# Nanobody substitutions against a clostridial CobW/HypB/UreG domain

The target is a CobW/HypB/UreG nucleotide-binding domain-containing protein from Clostridium, possibly a single domain of it.

Target sequence: MRADLEIVCGFIEAGKTAFINALNELTKIKDEDTFIILTEDGHSKIEENSKEYKVIYFNDDISLIASKIKVAICQYKPYKIIIEYNGTYTMEEFYKTYAETLNKYCRLKCVYYIINGRTFLYYFKNLSELFIPYIENSNLILINNCKEITNKEIDEIYHIISSINYSGHILFSDDNSAILNELRKSNLFLNNKYRKIKMNFRKRFN

Starting nanobody (VHH): QVQLVESGGGLVQPGRSLRLSCAASGYDIRYGDMAWYRQAPGKQRELVASIVGENYTRYADSVKGRFTISRDNGKNTVYLQMNSLKPEDTAVYYCNVGAEEYWGQGTQVTVSS

Here is the predicted structure of the unmutated complex.
Amino acid sequence: MRADLEIVCGFIEAGKTAFINALNELTKIKDEDTFIILTEDGHSKIEENSKEYKVIYFNDDISLIASKIKVAICQYKPYKIIIEYNGTYTMEEFYKTYAETLNKYCRLKCVYYIINGRTFLYYFKNLSELFIPYIENSNLILINNCKEITNKEIDEIYHIISSINYSGHILFSDDNSAILNELRKSNLFLNNKYRKIKMNFRKRFN
Amino acid sequence: QVQLVESGGGLVQPGRSLRLSCAASGYDIRYGDMAWYRQAPGKQRELVASIVGENYTRYADSVKGRFTISRDNGKNTVYLQMNSLKPEDTAVYYCNVGAEEYWGQGTQVTVSS
């Protein structure tokens, strides 16, 4: 009855679109899947090879995102909705809106956080408060673009993230092209309907 | 007191296989980078293979497709399976954890006819 809602977070150039494409490949059902993409400044797009899903662009006040999601649910009756969230609005603002209006129409199933491995250590050391809420509240964190960083940097990233999020899954990928294979190897996406990722919405967001 | 004990080295003929083991104590291998390095006489120590997180592995180009790093969390042990060994693989092999922080004493691998 209620659609599944999944959120893909990350800064620009972290690989959110590549992750969404890989996720859809692993979890798609031959029935229609409708998919909502939120683009704050028009910089994030689903690539042409993703024509199998409905794309909706949103660049308004966060208070209006709930009505947009509700309209999409009523019109398309999707199995799943994926929001690409680039961080212009806080996750706390989104979770308030979800708790107040959306939870009757969809179930928040999973939060993914995509991190650019090339830049994370620099930005985290200077601006950690921007990252911590996303790290803490994500079910799966993917560190992308790791081909270009050292084992020491990878180890440091792993320790930072695991010290903040004890229950989430942490994966690494060389680049956008390796994401699908890394997700497949994780065994977190077994069969279309059965996933091992803990997919509950905890009250800690409220 | 972190201790790393390597084993499994030896003298083998080209084309044969060896499996190196590194048993760790005082360090939980689930929560860090584990790696094998090697040092041939007169050469600098070089990364051979590493594993971090669940299954993210890296290999030196010279060993890709021949060597496999793995671990057994229940035994707190890291392995290096070395297949199709070549004379240029001759070196002392070192277990490393913590991204160059803790080292074992090394185990000699010699590949010669």

Numbering is sequential along each chain rather than by an antibody scheme, so residues named from 146 upward always belong to the target. The site comprises a loop (Cys146 to Thr150), a helix (Asn151 to Tyr158), a strand (His169 to Ser173) followed by Asp174, and a patch around Lys185.

Initially, the nanobody's Asp33 (CDR1) and Ala99 (CDR3) rest against target Asp155. In CDR2, Ser50 and Val52 meet the helix, Tyr56 lies between helix and strand, and Arg58 reaches the loop. All structures and outcomes here come from computational prediction, not from experiment. Each variant is compared with the working design, the best so far.

## Y31F

Y31F leaves predicted binding essentially unchanged. Either ring at this CDR1 position only grazes target Tyr158 and His159, suggesting that the hydroxyl contributes little. Nanobody Asn55 gains contact with Lys185, but the starting design is retained.

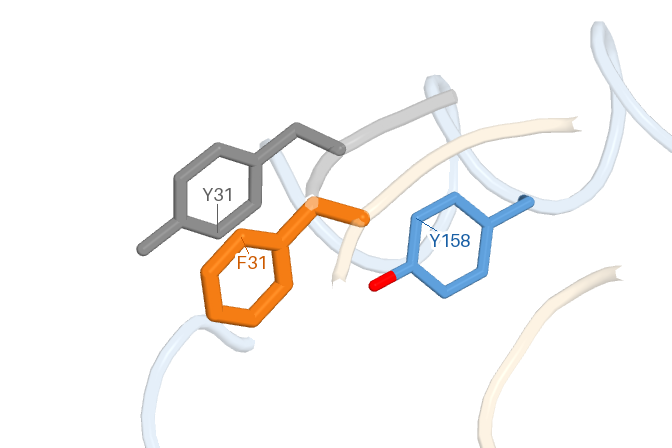
Y31F is shown beside target Tyr158, with the old side chain gray, the new one orange and target residues blue. These views use one predicted model apiece and draw its polar contacts as dashes; some don't hold up in repeat predictions, and the text doesn't count them.

## R58N

The R58N variant underperforms in silico and is set aside. Arg58 hydrogen-bonds to the backbone of target Cys146 and Ile149 and to Asn151, while lying against Ile154. The variant cannot be placed reliably, but asparagine is probably too short to span these partners.

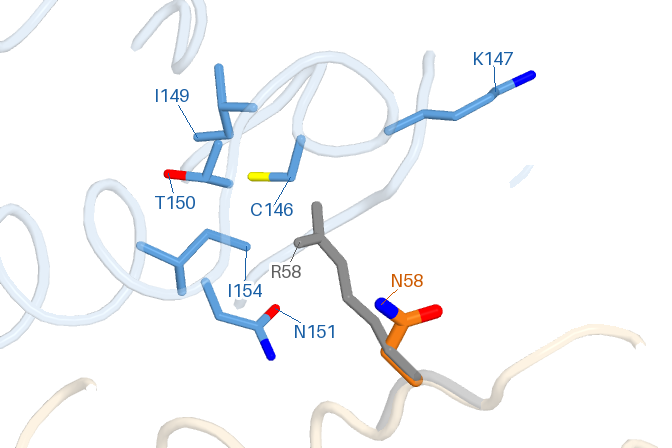
R58N, laid onto the earlier design's pose, is shown with target Cys146 to Asn151 and Ile154.

## S50T + V52I

With S50T + V52I, predicted binding is reduced, and neither is kept. Ser50 hydrogen-bonds to target Asn151, and Val52 sits against Ile154 and Tyr158. Each substitution adds a methyl group, and either might crowd the helix, but the paired change and an uncertain pose leave the cause open.

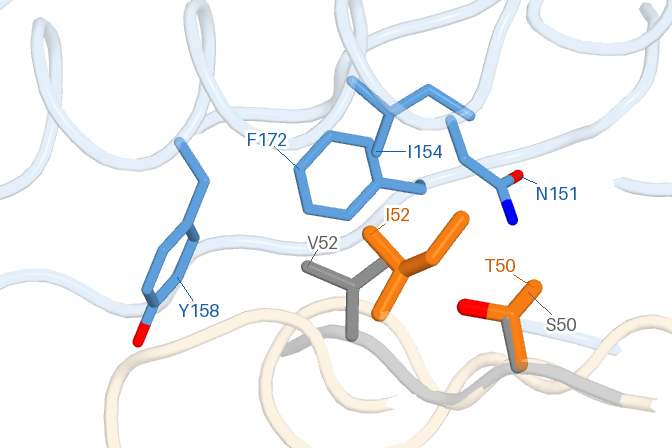
S50T + V52I, laid onto the earlier design's pose, is shown with target Asn151, Ile154, Tyr158 and Phe172.

## Y56F + R58K

Y56F + R58K ranks lower, so the starting design stands. Tyr56 covers target Ile154, Phe172 and Ser173 and hydrogen-bonds to Asp174. Phenylalanine lacks its hydroxyl, while lysine keeps the charge of Arg58 but not its broad, hydrogen-donating guanidinium group. Either loss could matter, and no dependable complex emerges to distinguish them.

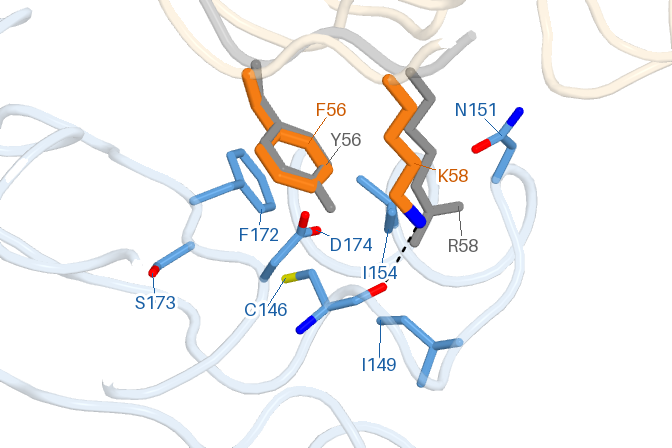
Y56F + R58K is shown with target residues including Cys146, Ile149, Asn151, Phe172 and Asp174.

## N55W

The N55W variant is expected to be a weaker binder and is dropped. Asn55, in CDR2, merely brushes target Lys185. The variant's pose is unresolved, so contacts offer no explanation, although a bulky indole may fit this turn poorly.

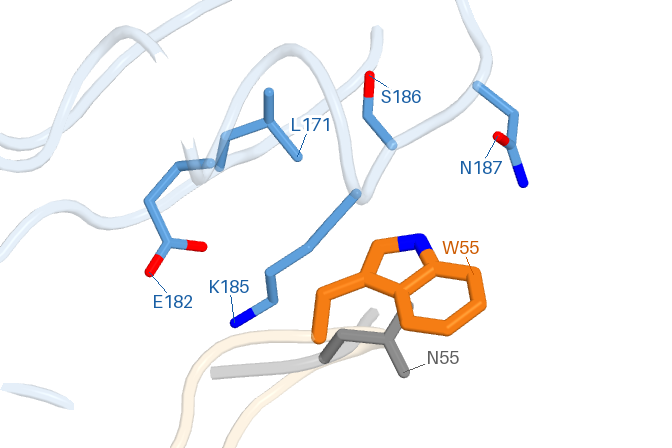
N55W is shown with target Leu171, Glu182, Lys185, Ser186 and Asn187.

## D33Y

D33Y is predicted to boost binding greatly and gives the new working design. Asp33 lay against target Asp155, with a backbone hydrogen bond to it. Tyr33 instead packs against both Asp155 and Asn151 and hydrogen-bonds to Asn151, which Ser50 releases. Replacing a carboxylate beside another acid with a neutral ring plausibly relieves repulsion and covers more of the helix.

Nanobody Glu54 also gains contact with His169 and a backbone-to-backbone hydrogen bond with Ile170, engaging the target strand.

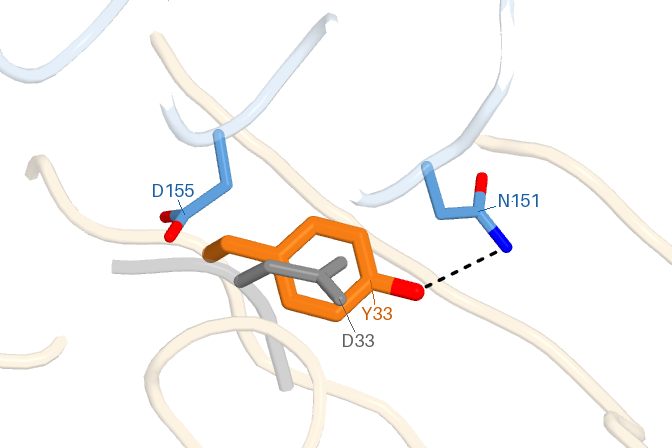
D33Y is shown with target Asn151 and Asp155.

## Y31F + Y56I

Y31F + Y56I ranks far lower and is not carried forward. In the working design, Tyr31 lies against target Tyr158 and bonds to it through its own backbone, while Tyr56 spans Ile154 and Phe172 to Asp174. The variant has no trustworthy pose. Losing the ring and hydroxyl at 56 is the likelier cause, since Y31F alone was neutral, though that was before D33Y.

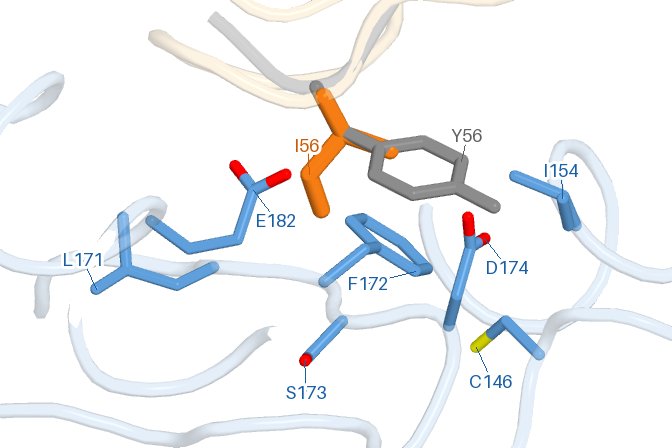
Y56I, laid onto the earlier design's pose, is shown with target residues including Ile154, Phe172, Ser173 and Asp174.

## Y56S

Predicted binding is sharply reduced by Y56S, and Tyr56 stays. Serine touches target Phe172 and hydrogen-bonds to its backbone, but gives up the contacts with Ile154, Ser173 and Asp174. Nearby, Arg58 forms a salt bridge with Asp174 and loses its bond to Ile149, Asn55 loses a backbone bond to Lys185, and Glu54 reaches Leu188. The new contacts apparently cannot replace a ring that bridges helix and strand.

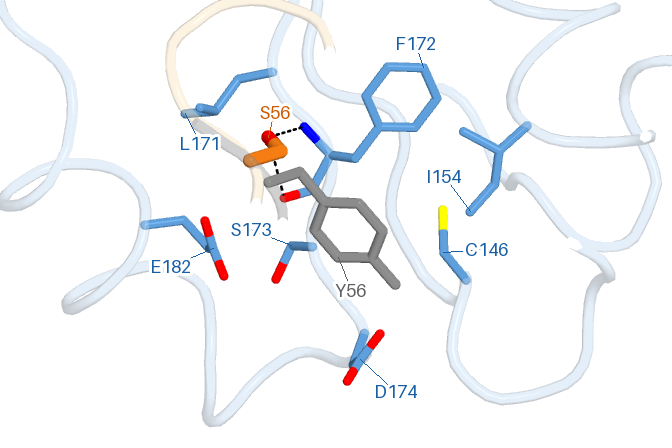
Y56S is shown with target residues including Ile154, Phe172, Ser173 and Asp174.

## A99T

A99T ranks about level with the working design and is not adopted. Threonine keeps alanine's packing against target Lys152 and Asp155 and adds a hydrogen bond to Asp155. That bond may do little more than replace one to water.

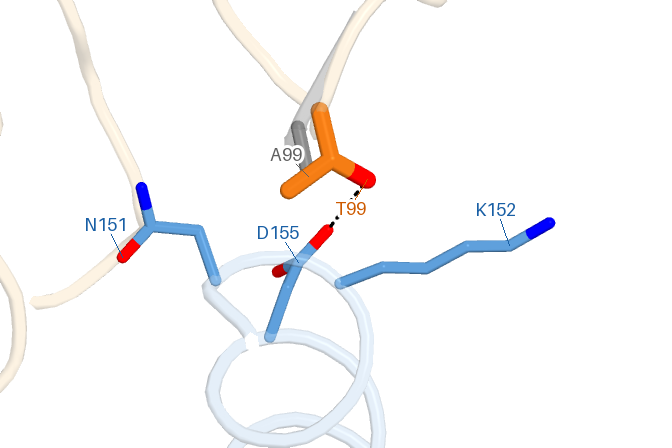
A99T is shown with target Asn151, Lys152 and Asp155.

## E100Y

The E100Y variant underperforms badly in silico, so glutamate remains. Glu100, in CDR3, has no persistent target contact, and tyrosine only skims Lys152. Meanwhile, the backbone bond between nanobody Glu54 and target Ile170 disappears. Local contacts do not explain so large an effect, though lost long-range attraction to Lys152 or a shifted pose could contribute.

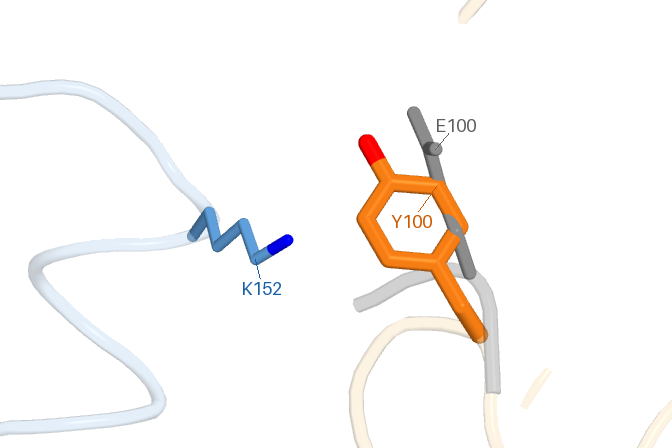
E100Y is shown with target Lys152.

## R58I

R58I is predicted to diminish binding severely and is discarded. No convincing pose is obtained. Isoleucine might suit target Ile154, but its side chain cannot supply arginine's hydrogen bonds to Cys146, Ile149 and Asn151.

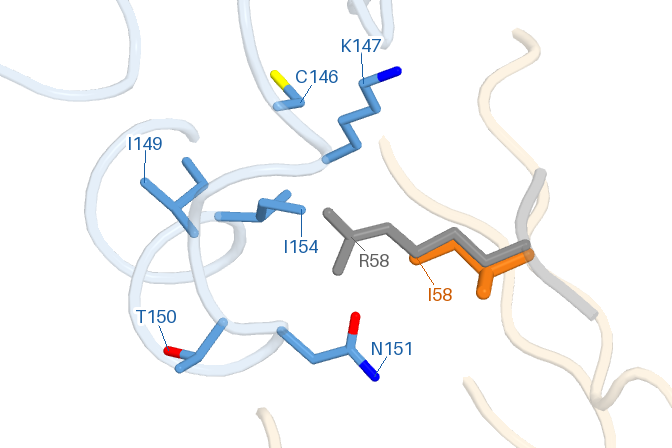
R58I is shown with target Cys146, Lys147, Ile149, Thr150, Asn151 and Ile154.

## R58T

R58T ranks lower, leaving the working design in place. Threonine makes no lasting contact with the target, so arginine's bonds to the loop and Asn151 are gone. Asn55 also loses its backbone bond to Lys185, and Tyr56 its packing on Ile154. Arg58 thus appears to steady the neighbouring CDR2 residues, which a short polar side chain cannot do.

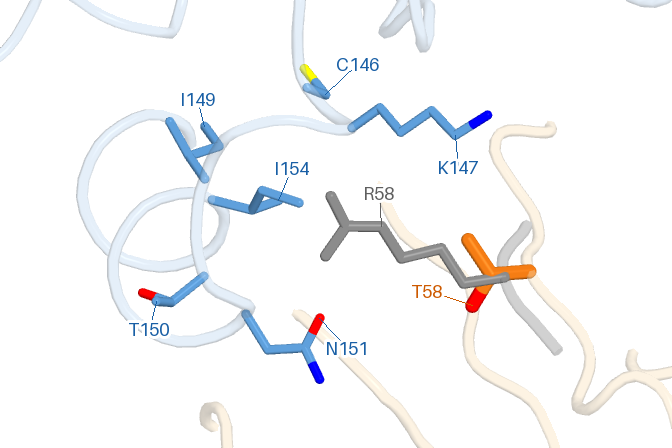
R58T is shown with target Cys146, Lys147, Ile149, Thr150, Asn151 and Ile154.

## V52I + A99Y

V52I + A99Y outperforms the working design by a wide margin in silico, and both substitutions are carried forward. Ile52 meets the same target residues as valine (Ile154, Tyr158 and Phe172) and may fill this hydrophobic patch more fully. Tyr99 extends alanine's packing on Lys152 and Asp155 to Asn151, and its backbone hydrogen-bonds to Asp155. Ser50 regains its bond to Asn151, and Glu54 contacts Leu188.

Neither substitution is tested alone, so the gain belongs to the pair. Isoleucine at 52 is evidently acceptable here, despite the earlier result alongside S50T.

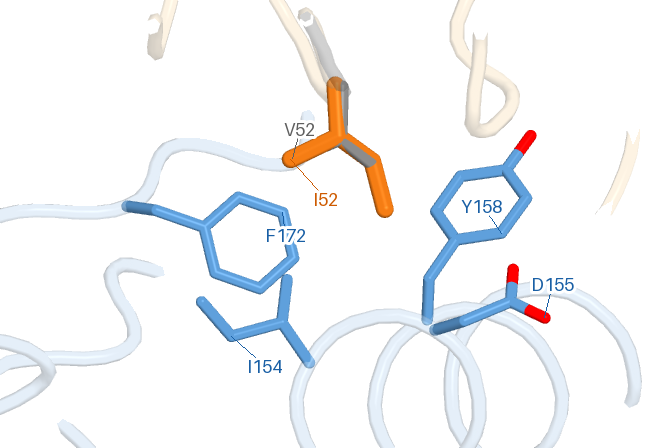
V52I is shown with target Ile154, Asp155, Tyr158 and Phe172.

## G53S + R58L

The G53S + R58L variant is expected to be a much weaker binder and is not kept. Gly53 lies just within reach of target Ile170 and Phe172, where a side chain might be cramped. Leucine cannot reproduce the hydrogen bonds of Arg58, consistent with the other losses at that position. The pose is uncertain, and the effect of G53S cannot be separated.

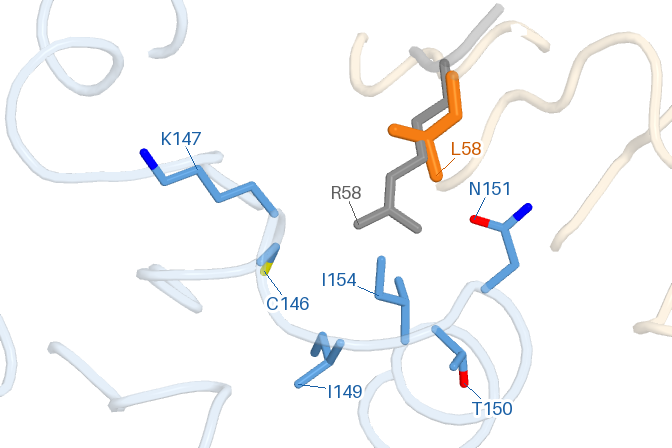
R58L is shown with target Cys146, Lys147, Ile149, Thr150, Asn151 and Ile154.

## R30G

With R30G, predicted binding is improved, and the variant becomes the working design. Neither arginine nor glycine at this CDR1 position steadily touches the target, and Tyr99 actually loses its backbone bond to Asp155. The contacts therefore do not account for the gain, which might reflect altered loop flexibility or charge.

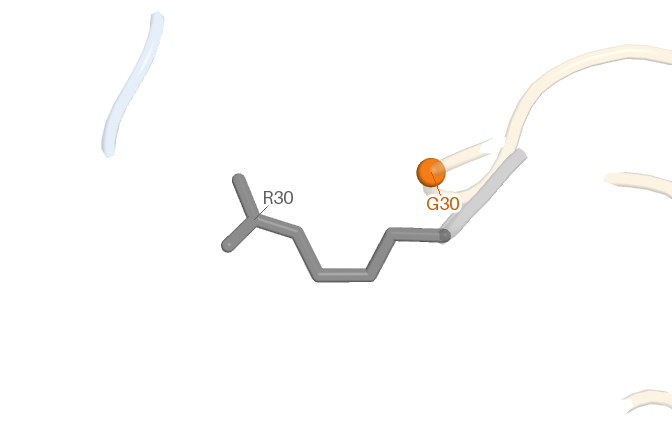
R30G is shown with no target residue close enough to be drawn.

## The resulting design

The best design overall carries R30G + D33Y + V52I + A99Y. It ranks far above the start, and its interface is predicted with confidence.

Final sequence: QVQLVESGGGLVQPGRSLRLSCAASGYDIGYGYMAWYRQAPGKQRELVASIIGENYTRYADSVKGRFTISRDNGKNTVYLQMNSLKPEDTAVYYCNVGYEEYWGQGTQVTVSS

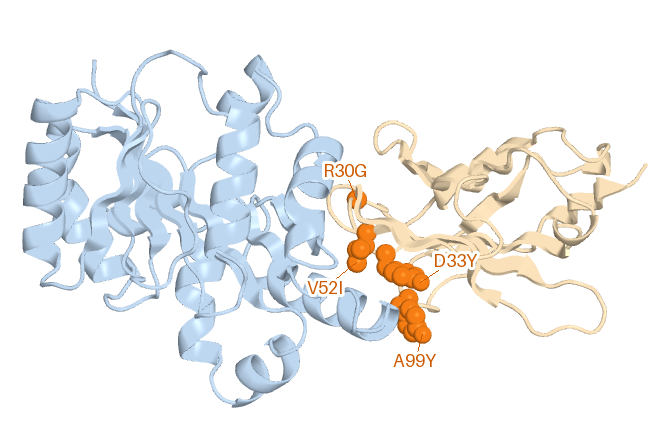
The final complex is shown with the target pale blue, the nanobody pale orange and side chains that differ from the start as orange spheres.

## What this target wants from a binder

The predictions favor CDR2 as the core of the interface. Position 58 calls for arginine, long enough to hydrogen-bond to the target's Cys146 and Ile149 backbone and to Asn151. Position 56 calls for tyrosine, covering Ile154 and Phe172 while bonding to Asp174. An aliphatic residue at 52 suits the Ile154, Tyr158 and Phe172 patch. Around these, Ser50 bonds to Asn151, Glu54 pairs its backbone with Ile170, and Asn55 meets Lys185.

Over target Asn151 and Asp155, the predictions favor neutral aromatic coverage: tyrosine at 33 and, together with Ile52, at 99. Tyr31 rests against Tyr158, and glycine is preferred to arginine at 30 for reasons that remain unclear.

They disfavor an acid at 33, shorter or nonpolar replacements for Arg58, a small residue at 56, tryptophan at 55 and tyrosine at 100. An added hydrogen bond alone, as with Thr99, need not improve predicted binding.